Side-chain changes in a nanobody against a beta-barrel assembly-enhancing protease

The starting design is a nanobody (VHH) modelled against a mostly helical surface of a beta-barrel assembly-enhancing protease from Bacillota. All structures and binding outcomes here are computed predictions, not measurements.

The target, possibly a single domain of the protein: MSFVEALERKLDQLMKEPDHPQTFNHIGVLLYQMKDLQAAAMYFQRAYQLNPLNEDVLYNYASLLYQQGEFQQAIPIYKAYLALNENDIEMIQKLGDCYYHLGEYESAGKMYEALQKYREENL

The starting design: QVQLVESGGGLVQPGGSLRLSCAASGRIASNYVINWVRQPPGKGLEWVSGILWFDDITVYADSVEGRFTIIRDNDKKMVYLQMTSLKTEDTAVYYCAKDNNFGIPGAGGLDSEGQGTQVTVSS

Predicted complex (target, then binder):
Amino acid sequence: MSFVEALERKLDQLMKEPDHPQTFNHIGVLLYQMKDLQAAAMYFQRAYQLNPLNEDVLYNYASLLYQQGEFQQAIPIYKAYLALNENDIEMIQKLGDCYYHLGEYESAGKMYEALQKYREENL
Amino acid sequence: QVQLVESGGGLVQPGGSLRLSCAASGRIASNYVINWVRQPPGKGLEWVSGILWFDDITVYADSVEGRFTIIRDNDKKMVYLQMTSLKTEDTAVYYCAKDNNFGIPGAGGLDSEGQGTQVTVSS
């Protein structure tokens, strides 16, 4: 199945169930694969608005915001994800990197310290 | 964070069949692509196939298209590579790896997840 065919099927699903957060999330992933990052962000944002506690949506949306350099917007999404997945070392690093990119070095340092402690305890 | 472990390699004759398994543990996001890559003896990495985790979108290298099938089982958190019509040039160590794109994974992909599984196609 092509990306275009998959996208058309998801758009048809949205017409039948207009407020289904995973359908918006999946459209966002398809648009990301098709290199339409701006449209992908819009669909992830809508999925997040509909269910801000869905960890798959949180992961996808924060990751795309980070890739676009939208670090200020990404921070609350990473924090929401980490509230559900406290020991996700990838996301701890990404949150620290967001703070670092914004010049918030004290906050970045706290994240990197937490990451270092986690690695020492789980080696 | 996801861990991937390959298995199912072995010695087969040309024209034979073999099914490789990739067992996932941990959380798998819907934007993950699970890629099979291989390293023939004395050569660099070669991408074989990939599957988008949330949907049945599959992509194959030209050298394996029509002979190999990538299969996802979300309930078992498994990805398989069903290989048929095997040739001596298919001899390699096969790896499965996560990335956000189809292709050979970037930093943190192959070298942090599995040791691979040896496939030897010989008379």
């Amino acid at each position: 199945m092509s990306f275009v065919e998959a996208l058309e099927r998801k758009l048809d699903q949205l017409m039948k169930e207009p407020d289904h957060p995973q359908t918006f999330n999946h459209i966002g992933v398809l648009l990301y694969q098709m290199k339409d990052l701006q449209a992908a962000a819009m669909y992830f944002q809508r999925a997040y608005q509909l269910n801000p506690l869905n960890e798959d949506v949180l992961y996808n949306y924060a990751s795309l915001l980070y890739q676009q350099g939208e670090f200020q917007q990404a921070i609350p999404i990473y924090k929401a994800y980490l509230a559900l997945n406290e020991n996700d070392i990838e996301m701890i690093q990404k949150l620290g990197d967001c703070y670092y990119h914004l010049g918030e070095y004290e906050s970045a340092g706290k994240m990197y310290e937490a990451l270092q402690k986690y690695r020492e305890e789980n080696l | 964070q996801v861990q991937l472990v390959e298995s199912g390699g072995g010695l087969v004759q040309p024209g034979g069949s073999l099914r490789l398994s990739c067992a996932a543990s941990g959380r798998i996001a819907s934007n993950y692509v699970i890629n099979w890559v291989r390293q023939p003896p004395g050569k660099g990495l070669e991408w074989v196939s990939g599957i988008l985790w949330f949907d049945d979108i599959t992509v194959y290298a030209d050298s394996v298209e029509g002979r190999f099938t990538i299969i996802r089982d979300n309930d078992k958190k498994m990805v398989y590579l069903q290989m048929t019509s095997l040739k001596t040039e298919d001899t390699a160590v096969y790896y499965c790896a996560k990335d956000n794109n189809f292709g050979i994974p970037g930093a943190g992909g192959l070298d942090s997840e599995g040791q691979g599984t040896q496939v030897t196609v010989s008379s």

Residues are numbered sequentially along each chain, not by an antibody scheme. In the binder's first loop, R27 forms salt bridges with target E55 and D88, while A29 through Y32 gather around target D56, Y59 and N60. In the second, L52, F54 and I57 cover a largely nonpolar patch made of target F3, A6, H26, V29 and L30. In the third, N100, N101 and F102 meet target Y32, Q33, K35 and F3. Each variant is compared with the working design, the best so far.

Binder change A29S is predicted to be damaging. The alanine rests against target Y59, whereas the serine variant cannot be placed reliably. A hydroxyl may be unwelcome against that ring, and alanine stays.

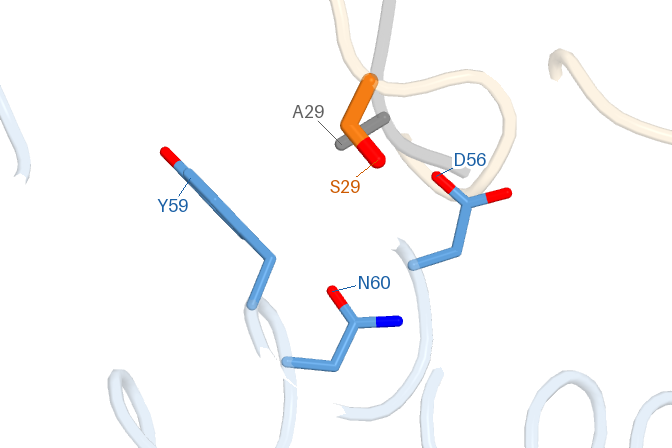
A29S is shown near target D56, Y59 and N60, with the old side chain gray, the new one orange and target residues blue. Throughout, dashed lines are the polar contacts of just the one model drawn; the text counts only contacts that most of the models share.

I57V is predicted to be neutral. Isoleucine lies against target F3 and A6, and the shorter valine against S2 and F3. Binder F54 also reaches target K10, and binder D56 gains a hydrogen bond to target M1, backbone to backbone. These gains may offset the loss of A6, but with no clear advantage the working design keeps isoleucine.

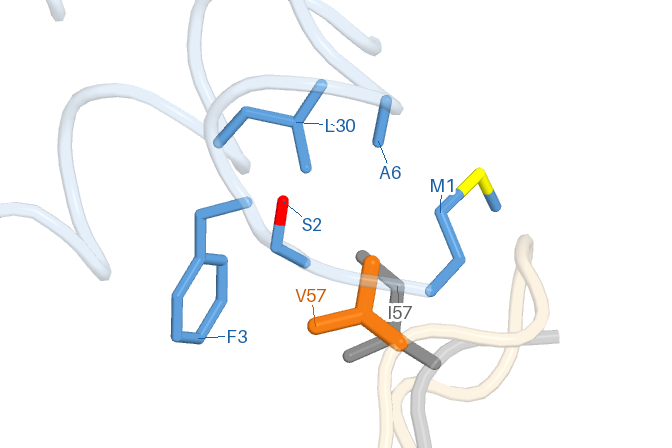
I57V is shown with target M1, S2, F3, A6 and L30.

N100L is expected to hurt. Like asparagine, leucine touches target Y32 and hydrogen-bonds through its backbone to target Q33, so the local contacts do not explain the result. Farther away, binder R27 loses a hydrogen bond to target Y81, which may contribute. The change is dropped.

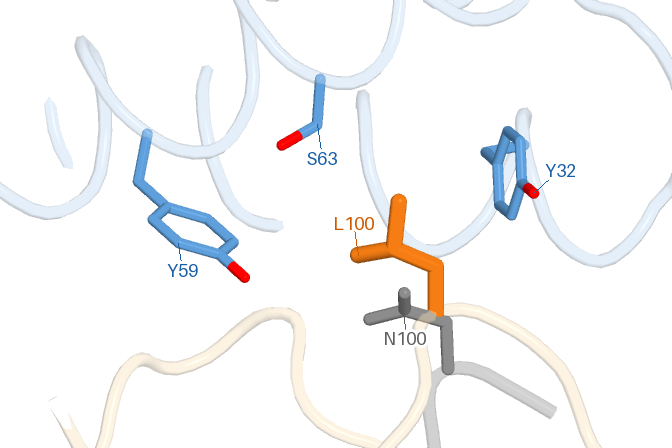
N100L is shown with target Y32, Y59 and S63.

With N31I, the design is expected to be a much weaker binder. Asparagine fits against target V29, Y59 and N60 and hydrogen-bonds to N60, while the variant has no dependable pose. The loop, in its present setting, may not accommodate the branched side chain. The working design is unchanged.

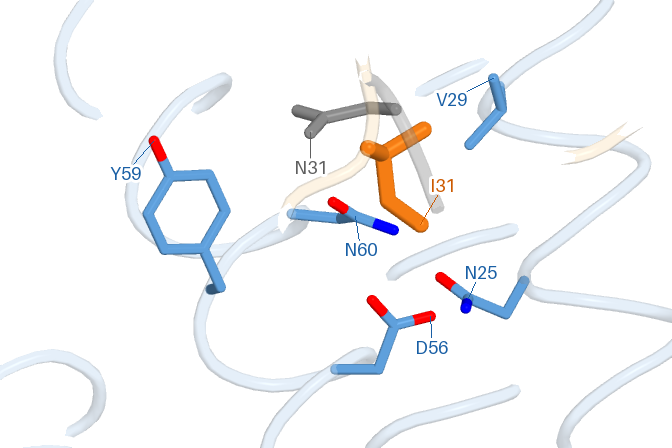
The N31I variant is laid onto the earlier design's pose, beside target N25, V29, D56, Y59 and N60.

Binder change D55E is predicted to be advantageous. Aspartate only grazes target M1 and A6, but glutamate settles against M1 and forms a salt bridge with target R9. The charge is the same, so the benefit probably comes from the reach of an extra methylene group. D55E enters the working design.

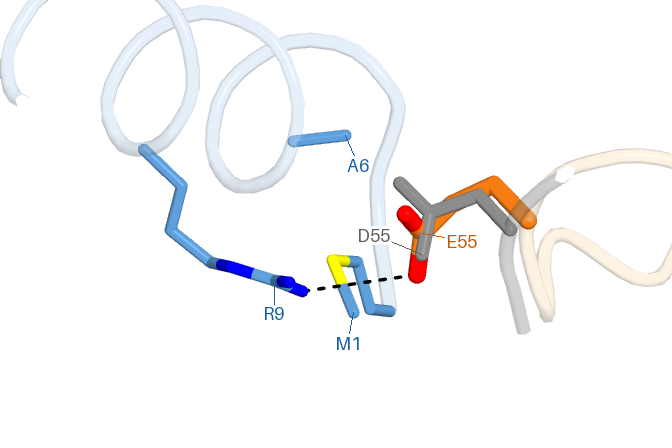
D55E is shown with target M1, A6 and R9.

N100S is predicted to be deleterious. Serine makes no lasting contact, giving up asparagine's hold on target Y32 and Q33. Its neighbors shift too: binder N101 loses its hydrogen bond to target K35, and binder F102 leaves target F3 for Y32, F44 and N60. Since leucine also fares worse, asparagine's combination of size and polarity may help organize this loop, and it is retained.

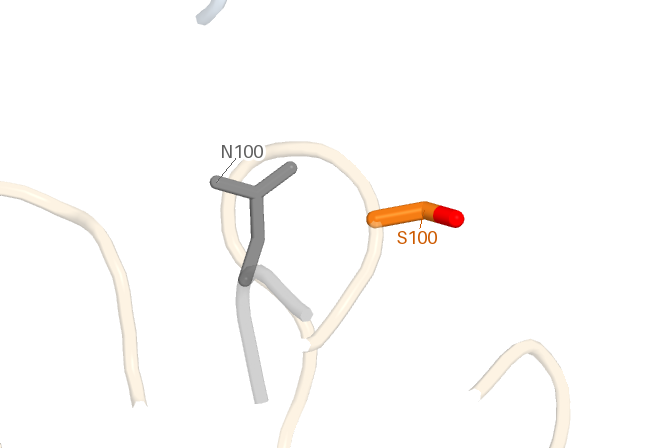
N100S is shown with the old binder laid onto the new pose and no target residue near enough to draw.

The S30G variant is expected to be a weaker binder. Glycine preserves the backbone hydrogen bond to target D56 but lacks the hydroxyl that bonds to target D56 and N60. Binder N31 also loses its bond to N60, and binder L52 parts from target V29. A salt bridge gained between binder E55 and target K10 apparently cannot compensate, so serine stays.

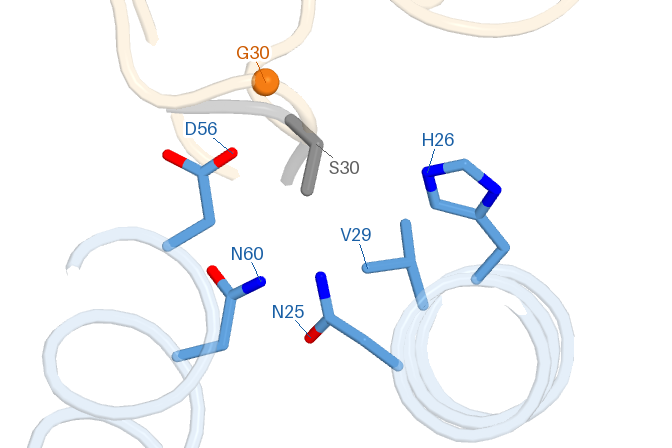
S30G is shown with target N25, H26, V29, D56 and N60.

N101I is predicted to be severely damaging. Asparagine hydrogen-bonds to target K35, whereas isoleucine merely brushes target Y32 and Q33. A hydrocarbon side chain offers nothing to lysine's charged amino group, which plausibly explains the loss. The variant is set aside.

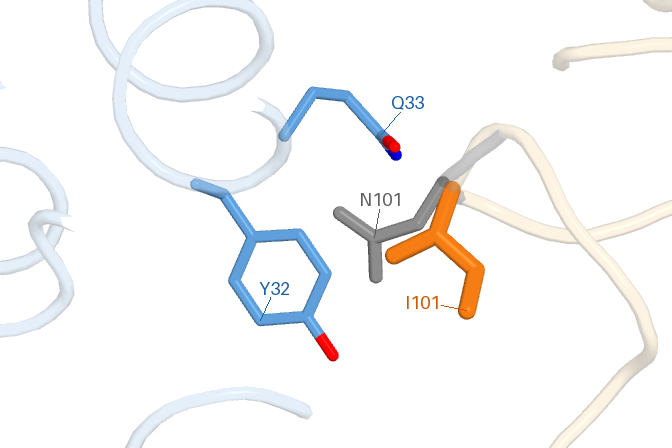
N101I is shown near target Y32 and Q33, with the old binder laid onto the new pose.

V33Y is expected to hurt badly. Binder V33 has only a glancing contact with target Q33, and with tyrosine no reliable pose emerges. Valine may matter more for shaping the binder than for touching the target, and it remains.

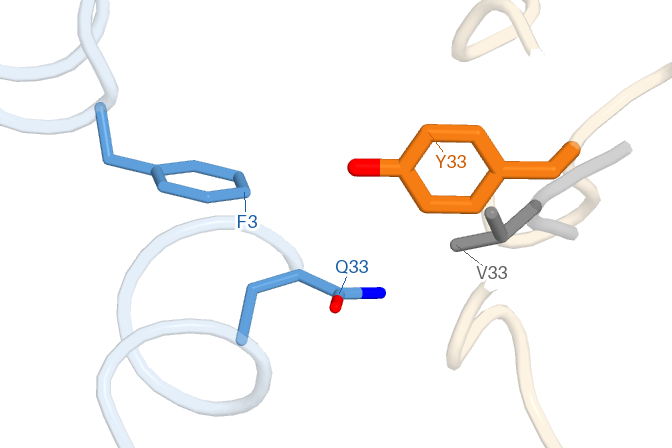
V33Y is shown with target F3 and Q33.

Binder change Y32H is predicted to be beneficial. In the working design, tyrosine both leans on target Y59 and hydrogen-bonds to it, and histidine does the same. The smaller polar ring may fit more comfortably, though the contacts themselves do not account for the gain. Y32H is carried forward alongside D55E.

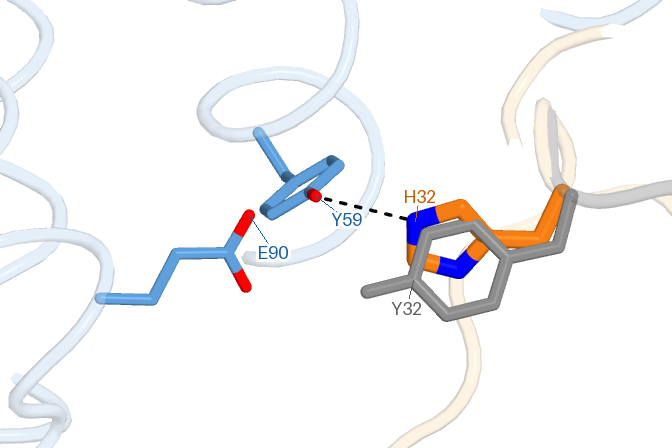
Y32H is shown with target Y59 and E90.

V33N is predicted to be strongly deleterious. Valine again hardly meets target Q33, yet replacing it leaves the binder's placement uncertain. Both a large aromatic and a small amide fare poorly here, so bulk alone is an unlikely cause. Valine, which is kept, may support the neighboring loops with its compact, nonpolar shape.

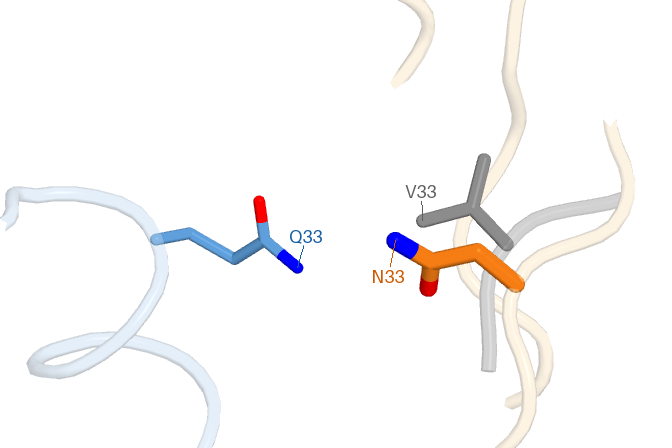
V33N is shown with target Q33.

Binder change E55D, a return to the starting residue, is expected to hurt. Glutamate's packing against target M1 gives way to faint contact with M1 and A6, although binder I57 gains contact with A6. The salt bridge to target R9 is already absent from this working design, which suggests that reach matters more than that particular pairing. Glutamate stays.

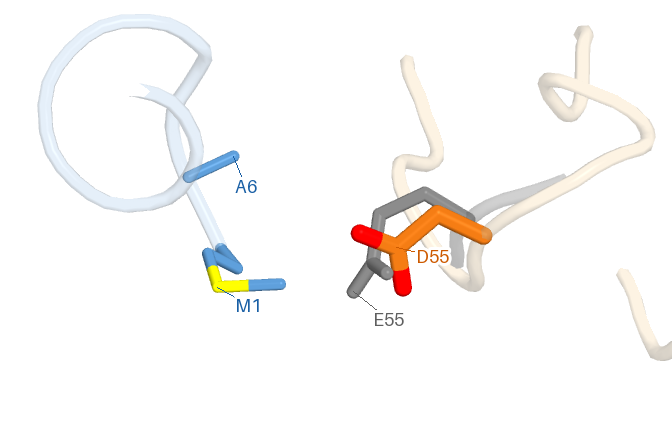
E55D is shown with target M1 and A6.

With H32M, the design is expected to be a far weaker binder. Histidine's packing and hydrogen bond with target Y59 disappear, and methionine finds no stable partner. Binder Q1 also leaves target I89, while binder I57 picks up target A6. Tyrosine and histidine both present a rigid ring with a polar group, which flexible methionine probably cannot mimic. Histidine is retained.

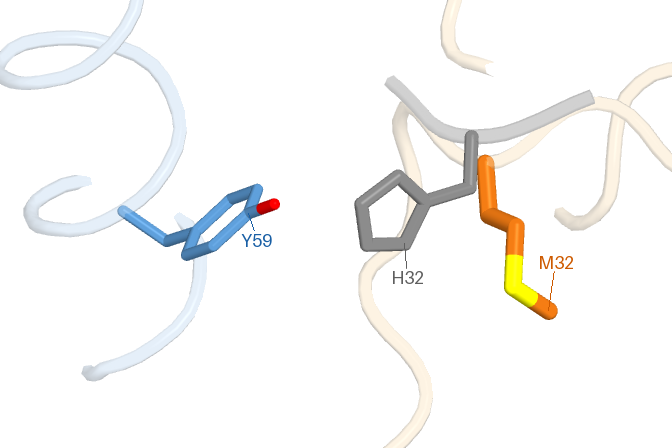
H32M is shown with target Y59.

F102H is predicted to be highly damaging. Phenylalanine sits against target F3, but histidine only skims target Y32. Binder N100 loses its contacts with target Y32 and Q33, and binder Q1 separates from target I89. A nonpolar ring on F3 seems to anchor the third loop in a way the polar ring cannot, so phenylalanine remains.

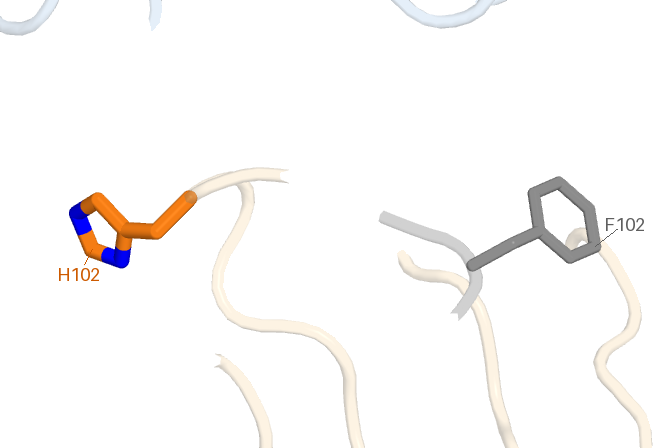
F102H is shown with the old binder laid onto the new pose and no target residue close enough to appear.

N31I, now made in a design carrying D55E and Y32H, is predicted to be advantageous. Isoleucine keeps asparagine's packing against target V29, Y59 and N60 and extends it to target Y32, while the hydrogen bond to N60 now comes from the backbone. Nonpolar contact thus seems to grow without leaving that polar partner unsatisfied. The same change was predicted to be very damaging earlier, so its effect depends on D55E, Y32H or both, and no variant separates these possibilities. N31I joins the working design.

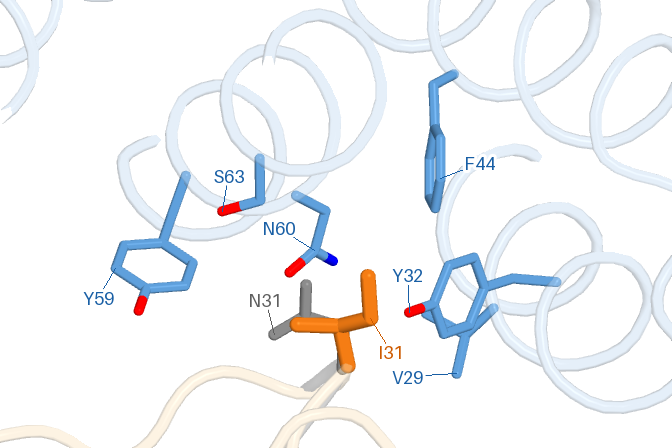
N31I is shown with target V29, Y32, F44, Y59, N60 and S63.

The best design overall carries N31I, Y32H and D55E, and is expected to be a much stronger binder than the start, with a confidently predicted interface.

Its sequence: QVQLVESGGGLVQPGGSLRLSCAASGRIASIHVINWVRQPPGKGLEWVSGILWFEDITVYADSVEGRFTIIRDNDKKMVYLQMTSLKTEDTAVYYCAKDNNFGIPGAGGLDSEGQGTQVTVSS

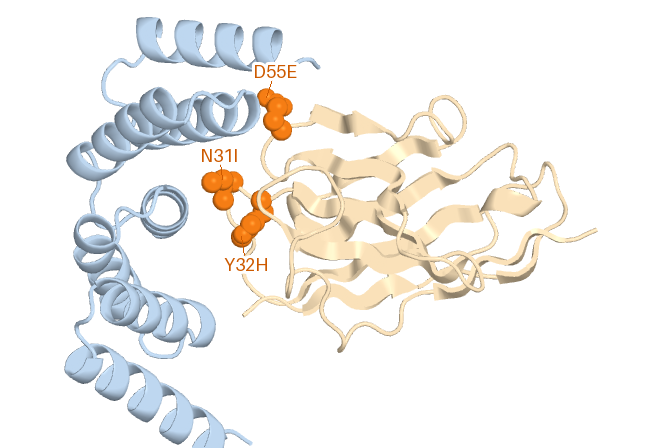
The whole final complex is shown with the target pale blue, the binder pale orange and the side chains that differ from the start as orange spheres.

The predictions favor a binder whose first loop closely fits the surface around target D56, Y59 and N60. That means alanine at binder position 29, a serine hydroxyl at 30 and a hydrogen-bonding ring at 32, with histidine ahead of tyrosine. Isoleucine is preferred at 31 when binder H32 and E55 are present, but asparagine is preferred in the starting background. In the second loop, binder L52 and F54 cover the area around target V29, glutamate at 55 reaches target M1, and either isoleucine or valine at 57 meets target F3. In the third, the predictions favor asparagines at 100 and 101, facing target Y32, Q33 and K35, and phenylalanine at 102 against target F3.

They disfavor removing the polar groups at binder positions 30, 100 and 101, adding polarity at 29 or 102, shortening the side chain at 55 or 100, and giving up the ring at 32. They also favor leaving binder V33 alone, however little of the target it touches.